# Reshaping an antibody Fv against a bacterial STAS domain

The target was a bacterial STAS domain-containing protein, represented by a sequence that may be just one domain of it. The site was a largely helical surface with adjoining loops, carrying both hydrophobic and charged side chains.

Target sequence: MQIVKIKQDMDAAAMASMKSEFEVLAASPKGIRLDLEKVEFIDSSGVGGIVFLFKRLRERSLDLSLINVDGQPLRLMQELRLGFLIKDIGGDLA

Starting Fv: VH: QVQLQQSGAELMKPGASVKISCKATGYTPTISGFAWVKQRPGHGLEWIGEIFPELGKINYNEKFKGKATFTADTSSNTAYMQLSSLTSEDSAVYYCARFDIDLQAMDYWGQGTTLTVSS VL: DIQMTQTTSSLSASLGDRVTISCRASQDIFDFLNWYQQKPDGTVKLLIYYADDLQSGVPSRFSGSGSGTDYSLTISNLEQEDIATYFCQQVLMLPLTFGGGTKLEIK

Co-folded model of the target and the binder:
Amino acid sequence: MQIVKIKQDMDAAAMASMKSEFEVLAASPKGIRLDLEKVEFIDSSGVGGIVFLFKRLRERSLDLSLINVDGQPLRLMQELRLGFLIKDIGGDLA
Amino acid sequence: QVQLQQSGAELMKPGASVKISCKATGYTPTISGFAWVKQRPGHGLEWIGEIFPELGKINYNEKFKGKATFTADTSSNTAYMQLSSLTSEDSAVYYCARFDIDLQAMDYWGQGTTLTVSS
Amino acid sequence: DIQMTQTTSSLSASLGDRVTISCRASQDIFDFLNWYQQKPDGTVKLLIYYADDLQSGVPSRFSGSGSGTDYSLTISNLEQEDIATYFCQQVLMLPLTFGGGTKLEIK
């Protein structure tokens, strides 16, 4: 398990700047856990990055999970049925 | 192998209520729920909603709130959908399906239950 | 609500053909797209989930592709048993919604 802290909001500009890092994470030999403590905003580009990692890791039988999801990111993830990625969210998996 | 068995066809009068059952057998221990789908003759598929008994969660399509009510009996792995205040627009084939959270998909479907509502 | 559109409602093809069925979402659904097969007797099976992952037991001649709003199901070597109606479904947002279906017939 490799824990990666995201240090900025996840909008189009941020995701463009993190593209190489996400490609390295997608090739990781371990499952990935993203720490979203400092992420206050996610848009469609951020969702796209998360799904990109999820699919690439799953192809290699590795897990993606999210922790410290709060505020707008949490509301968006629950609205989009992406709560299954969030560690310790319990009954909001559906 | 997972199988879902639905109750038999129903012929009902307007204003009545009906309860359709869906029993799962061969189930593996994963987080899953029962989804319900309506198919009218010559029409596509319409998602009615879902129940996740292990999670204590029910989601209804807003169009079917007040029409459909979901319950489940976890001891028998059986889900139920009650349709109330029946009209001719409720005439359809109704499917249940298992929704697997890891796949985010309806991976096994019941055989369908035909409901006919006629005056 | 997210609308799913299958513009081709029916399609005829010959045995052995390569057939492609299209599905368009009204907004980006981030590959949260499933394909289902409904046989003439009403039997429904999951074929593809996550846009391009093949369900266990489904023949490898079936494949999915696409991203964003545009997705496709391809049958690479059409067989008699593939006579069915094919539905796409988005599972990103409630209410879950299906495309209108594409009925496949053999010439």
């Amino acid at each position: 398990m490799q824990i990666v802290k995201i240090k900025q909001d996840m909008d189009a500009a941020a995701m463009a700047s993190m593209k190489s890092e996400f490609e390295v994470l997608a090739a990781s030999p371990k499952g990935i856990r993203l720490d979203l403590e400092k992420v206050e905003f996610i848009d469609s580009s951020g969702v796209g990055g998360i799904v990109f990692l999820f699919k690439r890791l799953r192809e290699r039988s590795l897990d993606l999970s999210l922790i410290n999801v709060d505020g707008q990111p949490l509301r968006l993830m629950q609205e989009l049925r992406l709560g299954f990625l969030i560690k310790d969210i319990g009954g909001d998996l559906a | 192998q997972v199988q879902l068995q639905q109750s038999g066809a129903e012929l009902m009068k307007p204003g009545a209520s009906v309860k359709i059952s869906c029993k799962a057998t061969g189930y593996t221990p994963t987080i899953s729920g029962f989804a319900w789908v309506k198919q009218r003759p010559g029409h596509g598929l319409e998602w009615i909603g879902e129940i996740f008994p292990e999670l204590g969660k029910i989601n209804y399509n807003e169009k079917f709130k007040g029409k459909a009510t979901f319950t489940a009996d976890t001891s028998s792995n059986t889900a139920y959908m009650q349709l109330s205040s029946l009209t001719s627009e409720d005439s359809a084939v109704y499917y249940c399906a298992r929704f697997d959270i890891d796949l985010q998909a309806m991976d096994y479907w019941g055989q369908g239950t035909t409901l006919t509502v006629s005056s | 609500d997210i609308q799913m559109t299958q513009t081709t409602s029916s399609l005829s093809a010959s045995l052995g053909d390569r057939v492609t069925i299209s599905c368009r979402a009204s907004q980006d659904i981030f590959d949260f797209l499933n394909w289902y097969q409904q046989k003439p007797d009403g039997t429904v099976k999951l074929l593809i989930y996550y846009a391009d992952d093949l369900q266990s037991g489904v023949p490898s001649r079936f494949s999915g592709s696409g991203s964003g709003t545009d997705y496709s199901l391809t049958i690479s070597n059409l067989e008699q048993e593939d006579i069915a109606t094919y539905f796409c479904q988005q599972v990103l947002m409630l209410p879950l919604t299906f495309g209108g279906g594409t009925k496949l017939e053999i010439k």

All structures were computed and each outcome was inferred from a model's assessment of the interface, so nothing here was measured. Residues are numbered sequentially along each chain. Antibody residues are marked VH or VL, and all others belong to the target. Each variant was built on the best design so far, called the parent.

## 1. VL leucine 94 to tyrosine

VL Leu94, in CDR-L3, packed against the target's loop residue Arg81. When tyrosine was tried there, predicted binding rose sharply, and the variant became the parent.

Tyrosine kept the packing and added a hydrogen bond to Arg81, which also gained hydrogen bonds from VH Gln104 and the VL Val91 backbone. This network apparently outweighed the loss of the VH Glu50 salt bridge to Arg81 and of VH contacts with Leu93 and Ala94.

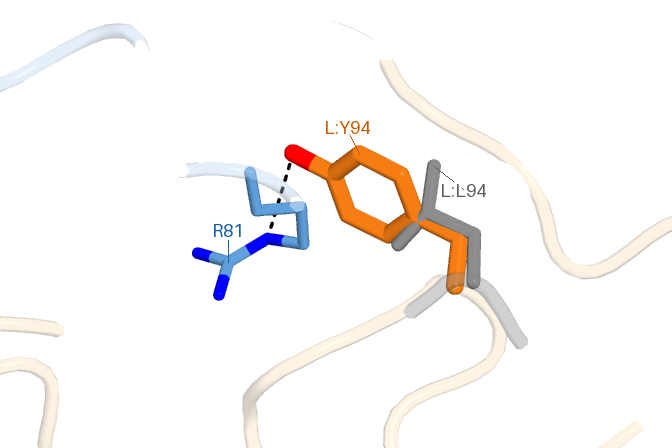
VL leucine 94 to tyrosine beside Arg81, with the old side chain gray, the new one orange and the target blue. Each close-up shows one of several predicted models, with close polar atoms joined by dashes; the text follows the consensus of the predictions, so the two can differ.

## 2. VH phenylalanine 99 to tryptophan

VH Phe99, in CDR-H3, only grazed Arg81. With tryptophan in its place, predicted affinity fell, and the parent was kept.

The larger ring made no better contact with Arg81. The contacts did not explain the decline, though extra bulk may have disturbed the loop.

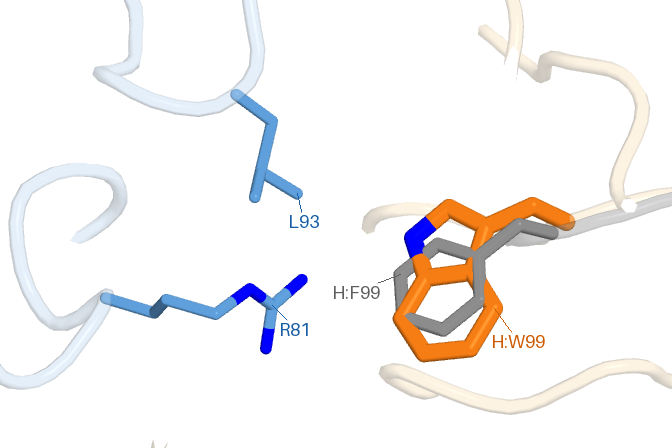
VH phenylalanine 99 to tryptophan, with Arg81 and Leu93.

## 3. VH leucine 103 to tryptophan

VH Leu103, also in CDR-H3, lay at the fringe of Arg58. Relative to the parent, modelled binding deteriorated greatly, and the replacement was dropped.

Tryptophan did pack against Arg58, but neighboring VH Gln104 lost its contact with Phe84. The large ring probably gained a peripheral contact at the expense of a more useful one.

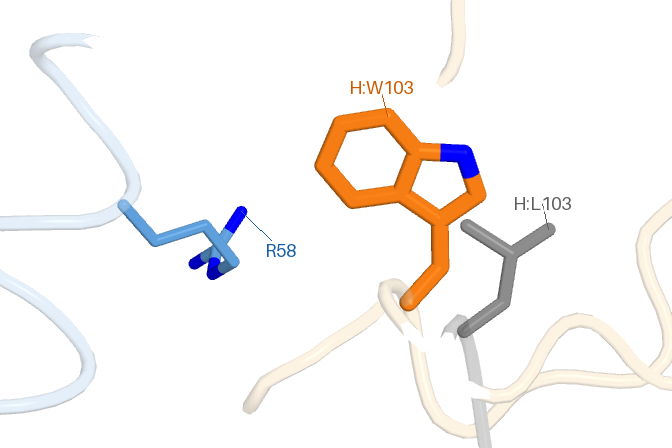
VH leucine 103 to tryptophan, with Arg58.

## 4. VH phenylalanine 99 to glycine and VL aspartate 53 to glutamine

VH Phe99 brushed Arg81, while VL Asp53, in CDR-L2, formed a salt bridge with Arg58. Together the replacements produced much looser predicted binding, and neither was kept.

Glycine made no lasting target contact. Glutamine gave up the salt bridge to pack against and hydrogen-bond with Glu59. VL Asp52 also came near the like-charged Glu59, and VL Phe32 lost Phe84. A more flexible CDR-H3 or the missing charge could have been responsible, but this variant could not separate them.

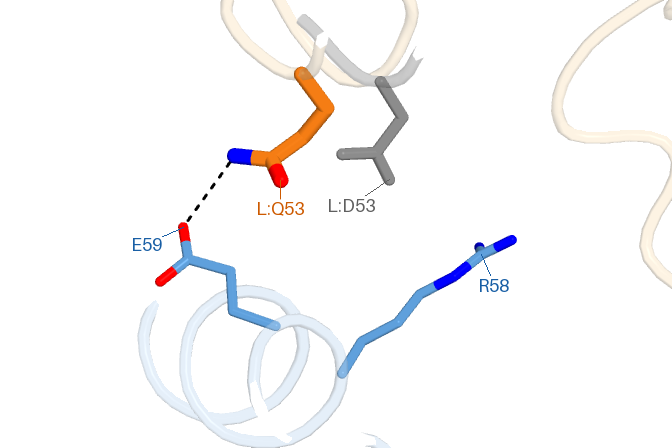
VL aspartate 53 to glutamine, with Arg58 and Glu59.

## 5. VL aspartate 31 to leucine

VL Asp31, in CDR-L1, packed against Lys55 and formed a salt bridge with it. The leucine variant likely tied with the parent on predicted binding, so the parent stayed.

Leucine packed against Val51 and Lys55, while VL Asp53 picked up a salt bridge to Lys55 and VL Asp52 approached Glu59. The gains and losses seemed to balance.

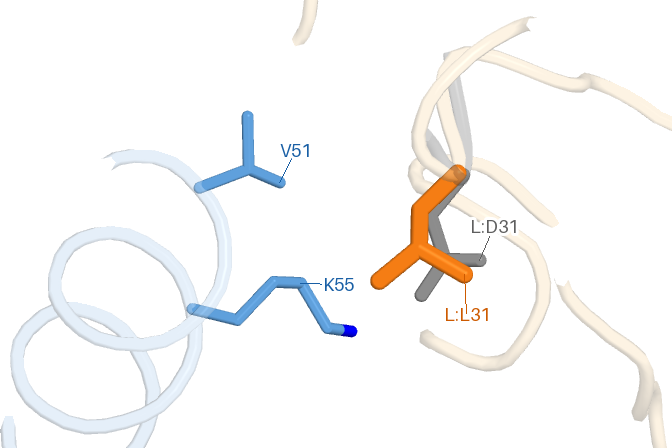
VL aspartate 31 to leucine, with Val51 and Lys55.

## 6. VL aspartate 31 to leucine and VL tyrosine 50 to isoleucine

VL Asp31 again started out paired with Lys55. VL Tyr50, in CDR-L2, rested on Phe54 and Arg58, with a backbone hydrogen bond to Lys55. When both replacements were tried, binding rose in the model, and both were carried forward.

Isoleucine preserved the tyrosine's contacts and also packed against Lys55. VL Leu31 covered Val51 and Lys55, and VL Asp53 again reached the lysine. Since leucine alone had been neutral, the gain pointed to isoleucine, at least in leucine's company. Its compact, branched shape may have fitted the helix better.

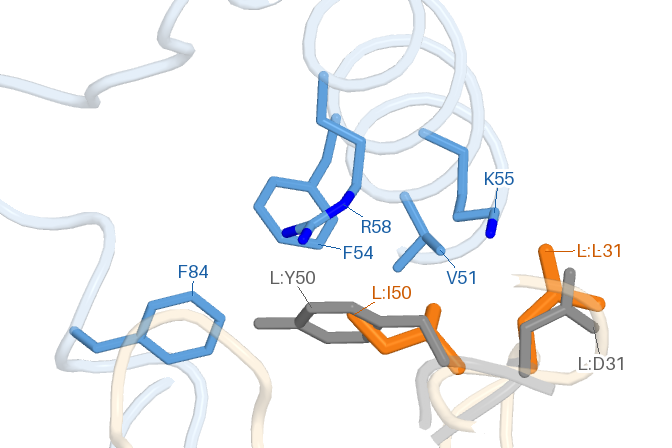
VL tyrosine 50 to isoleucine and VL aspartate 31 to leucine, with Val51, Phe54, Lys55, Arg58 and Phe84.

## 7. VL phenylalanine 32 to tyrosine

VL Phe32, in CDR-L1, nestled among Val51, Phe54, Leu82 and Phe84. With tyrosine there, expected affinity fell steeply, and the parent was retained.

The model could not place this variant reliably, so its contacts could not be read. A plausible cause was the added hydroxyl, which needs both room and a polar partner in what was a hydrophobic pocket.

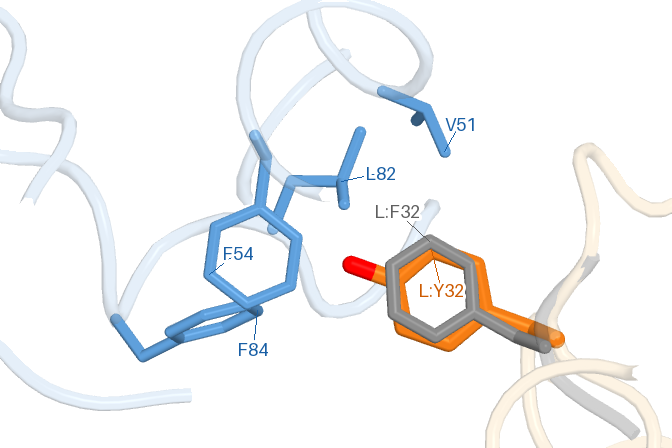
VL phenylalanine 32 to tyrosine, with Val51, Phe54, Leu82 and Phe84.

## 8. VH methionine 106 to phenylalanine

VH Met106, in CDR-H3, had no persistent contact with the target. Predicted binding remained essentially unchanged after the replacement, which was not adopted.

Phenylalanine did not engage the target either. Elsewhere, VH Leu55 gained contact with Leu93 and VH Gln104 lost its hydrogen bond to Arg81, with no evident net effect.

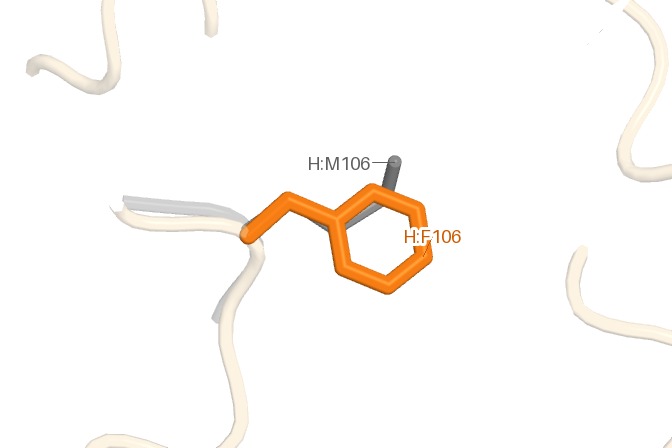
VH methionine 106 to phenylalanine, with no target residue near enough to be drawn.

## 9. VH phenylalanine 99 to arginine

VH Phe99 still made only glancing contact with Arg81. Arginine produced far looser predicted binding and was discarded.

No trustworthy binding arrangement emerged. A positive charge near Arg81 may have contributed, but every variant altering this position had lost ground. That suggested a structural role for phenylalanine, perhaps in supporting CDR-H3.

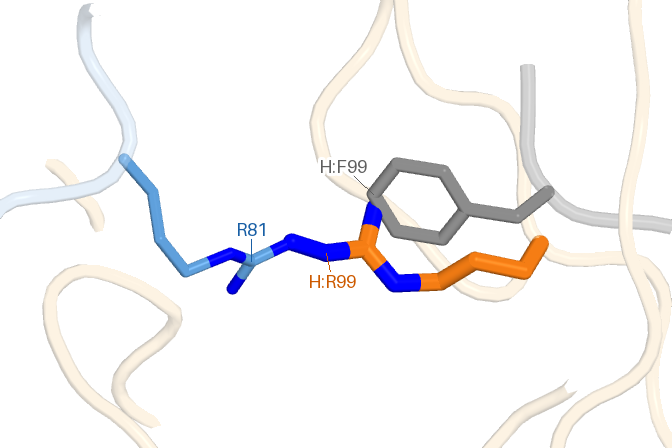
VH phenylalanine 99 to arginine, with Arg81.

## 10. VL isoleucine 50 to tryptophan and VL aspartate 53 to glutamate

VL Ile50 lay across Phe54, Lys55 and Arg58, and VL Asp53 formed salt bridges with Lys55 and Arg58. Against the parent, the pair came out about even on modelled binding and was not carried forward.

Tryptophan extended to Phe84, and glutamate kept the salt bridges while packing against Arg58. VH Asp102 also paired with Arg58, but VL Phe32 lost Val51. The tie could have concealed either neutral replacements or opposing effects.

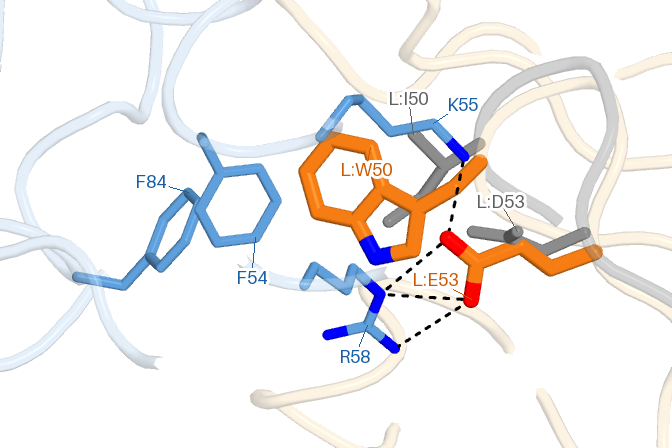
VL isoleucine 50 to tryptophan and VL aspartate 53 to glutamate, with Phe54, Lys55, Arg58 and Phe84.

## 11. VL phenylalanine 32 to isoleucine

VL Phe32 occupied the pocket formed by Val51, Phe54, Leu82 and Phe84. When isoleucine was tried, predicted binding dropped sharply, and phenylalanine stayed.

The shorter side chain merely skimmed Val51 and missed the rest. Taken with the tyrosine result, this suggested that the pocket needed both the reach of a ring and a wholly nonpolar tip.

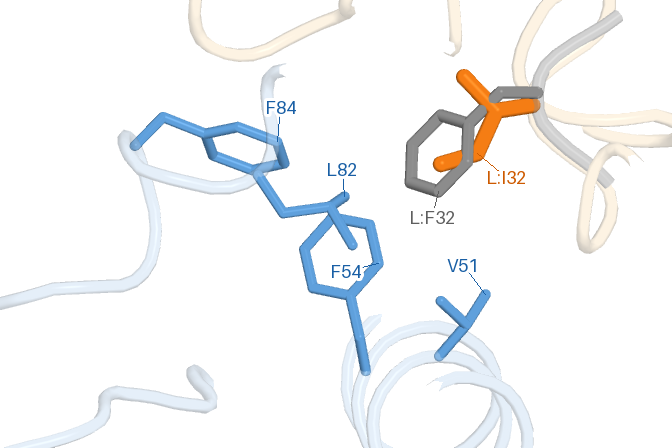
VL phenylalanine 32 to isoleucine, with Val51, Phe54, Leu82 and Phe84.

## 12. VL leucine 92 to valine and VL methionine 93 to arginine

In CDR-L3, VL Leu92 packed against Leu80, and VL Met93 against Glu79 and Leu80. With both replaced, computed affinity held, and the parent remained.

The packing survived, arginine added a salt bridge to Glu79, and VL Phe30 reached Leu80. The new charge pair may have been too exposed to water to help, or the smaller valine may have offset it.

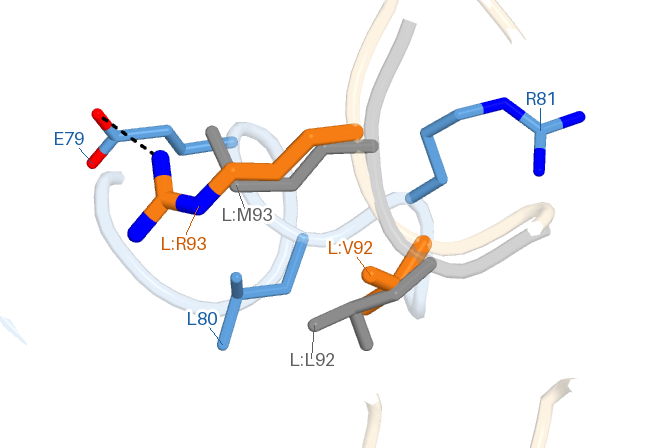
VL methionine 93 to arginine and VL leucine 92 to valine, with Glu79, Leu80 and Arg81.

## 13. VH leucine 103 to arginine

VH Leu103 scarcely reached Arg58. Relative to the parent, predicted binding stayed about the same, and the replacement was set aside.

Arginine made no stable target contact. Leucine's light touch therefore seemed dispensable, and a flexible side chain could perhaps move aside where the rigid tryptophan could not.

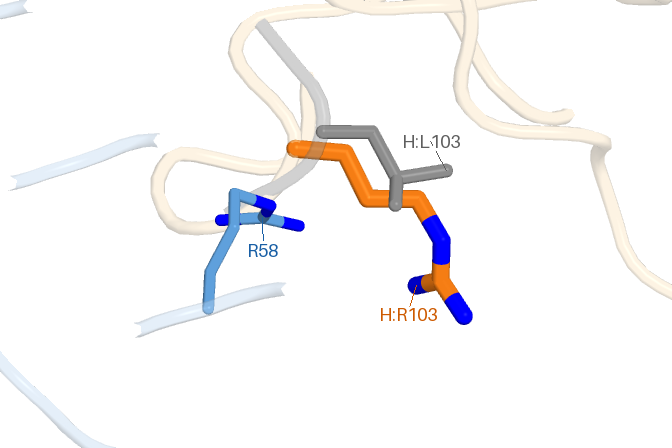
VH leucine 103 to arginine, with Arg58.

## 14. VL aspartate 53 to glutamate

VL Asp53 paired with both Lys55 and Arg58. Glutamate alone produced tighter predicted binding, and this variant became the parent.

The salt bridges persisted, and the extra methylene group probably let the side chain lie against Arg58. Because glutamate helped by itself, tryptophan at VL position 50 had likely cancelled its benefit in variant 10.

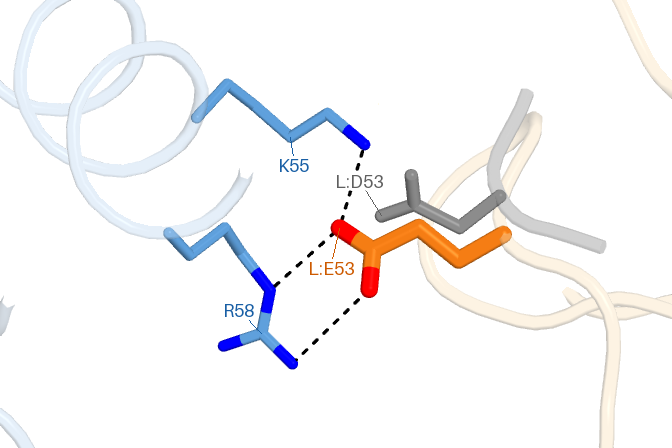
VL aspartate 53 to glutamate, with Lys55 and Arg58.

## 15. VL isoleucine 50 to asparagine and VL leucine 92 to isoleucine

VL Ile50 packed against Phe54, Lys55 and Arg58, and VL Leu92 against Leu80. The combination likely lost to the parent, by a wide predicted margin, and was dropped.

Asparagine retained only the backbone hydrogen bond to Lys55. VL Glu53 lost its packing on Arg58, and VH Ile101 lost Phe84. VL Ile92, meanwhile, added contact with Leu82 and a backbone hydrogen bond to Arg81. Lost nonpolar packing at VL position 50 was the more plausible cause, although neither replacement was tested alone.

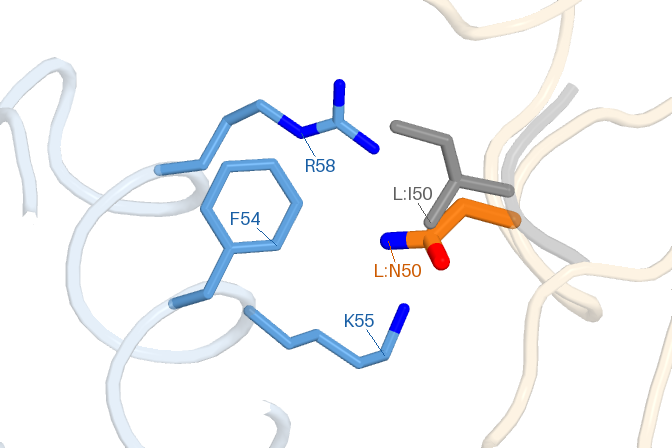
VL isoleucine 50 to asparagine, with Phe54, Lys55 and Arg58.

## 16. VL isoleucine 50 to tyrosine

VL Ile50 spanned Phe54, Lys55 and Arg58, now alongside VL Glu53. When the original tyrosine was tried again, modelled binding dropped, and isoleucine stayed.

Tyrosine touched the same residues, but VL Phe32 lost Phe54 and VL Glu53 no longer packed against Arg58. As with tryptophan, a large ring here appeared to crowd its neighbors.

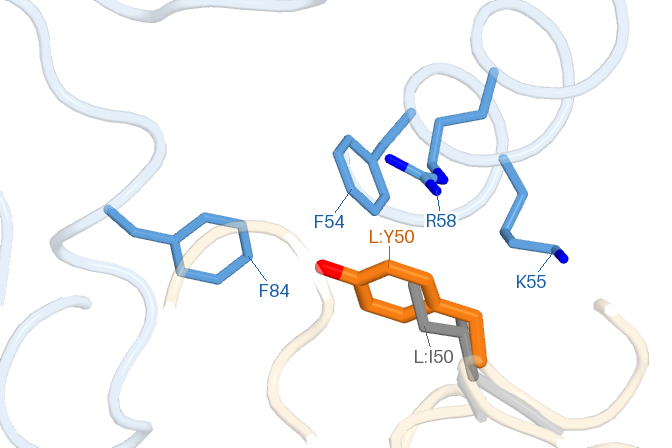
VL isoleucine 50 to tyrosine, with Phe54, Lys55, Arg58 and Phe84.

## The resulting design

Variant 14 was the best overall, with a confidently modelled interface and far better predicted binding than the start. It carried VL Leu31, Ile50, Glu53 and Tyr94, with VH unchanged.

Final Fv: VH: QVQLQQSGAELMKPGASVKISCKATGYTPTISGFAWVKQRPGHGLEWIGEIFPELGKINYNEKFKGKATFTADTSSNTAYMQLSSLTSEDSAVYYCARFDIDLQAMDYWGQGTTLTVSS VL: DIQMTQTTSSLSASLGDRVTISCRASQDIFLFLNWYQQKPDGTVKLLIYIADELQSGVPSRFSGSGSGTDYSLTISNLEQEDIATYFCQQVLMYPLTFGGGTKLEIK

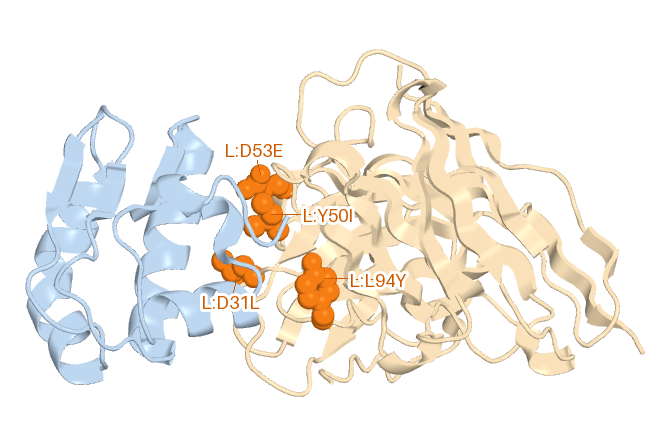
The whole final complex, with the target pale blue, the Fv pale orange and the side chains that differ from the start shown as orange spheres.

## What this target wanted

The predictions favored a hydrophobic center built around phenylalanine at VL position 32, seated among Val51, Phe54, Leu82 and Phe84. Around it, VL Phe30 covered Ser44, Val47, Gly48 and Val51, and VH Ile101 and Gln104 packed against Phe84, though these positions were never varied.

Along the helix bearing Lys55 and Arg58, the model preferred compact, nonpolar isoleucine at VL position 50 and the long acidic side chain of glutamate at VL position 53. Leucine at VL position 31 was compatible but neutral alone. At Arg81, it strongly preferred tyrosine at VL position 94, which could both pack and hydrogen-bond.

The predictions argued against adding a hydroxyl or removing the ring at VL position 32, placing large aromatics at VL position 50 or VH position 103, and replacing VH Phe99. Asparagine at VL position 50 and a neutral side chain at VL position 53 were also suspect, though tested only in pairs. New contacts tended to bring no predicted benefit when they cost a neighbor its packing.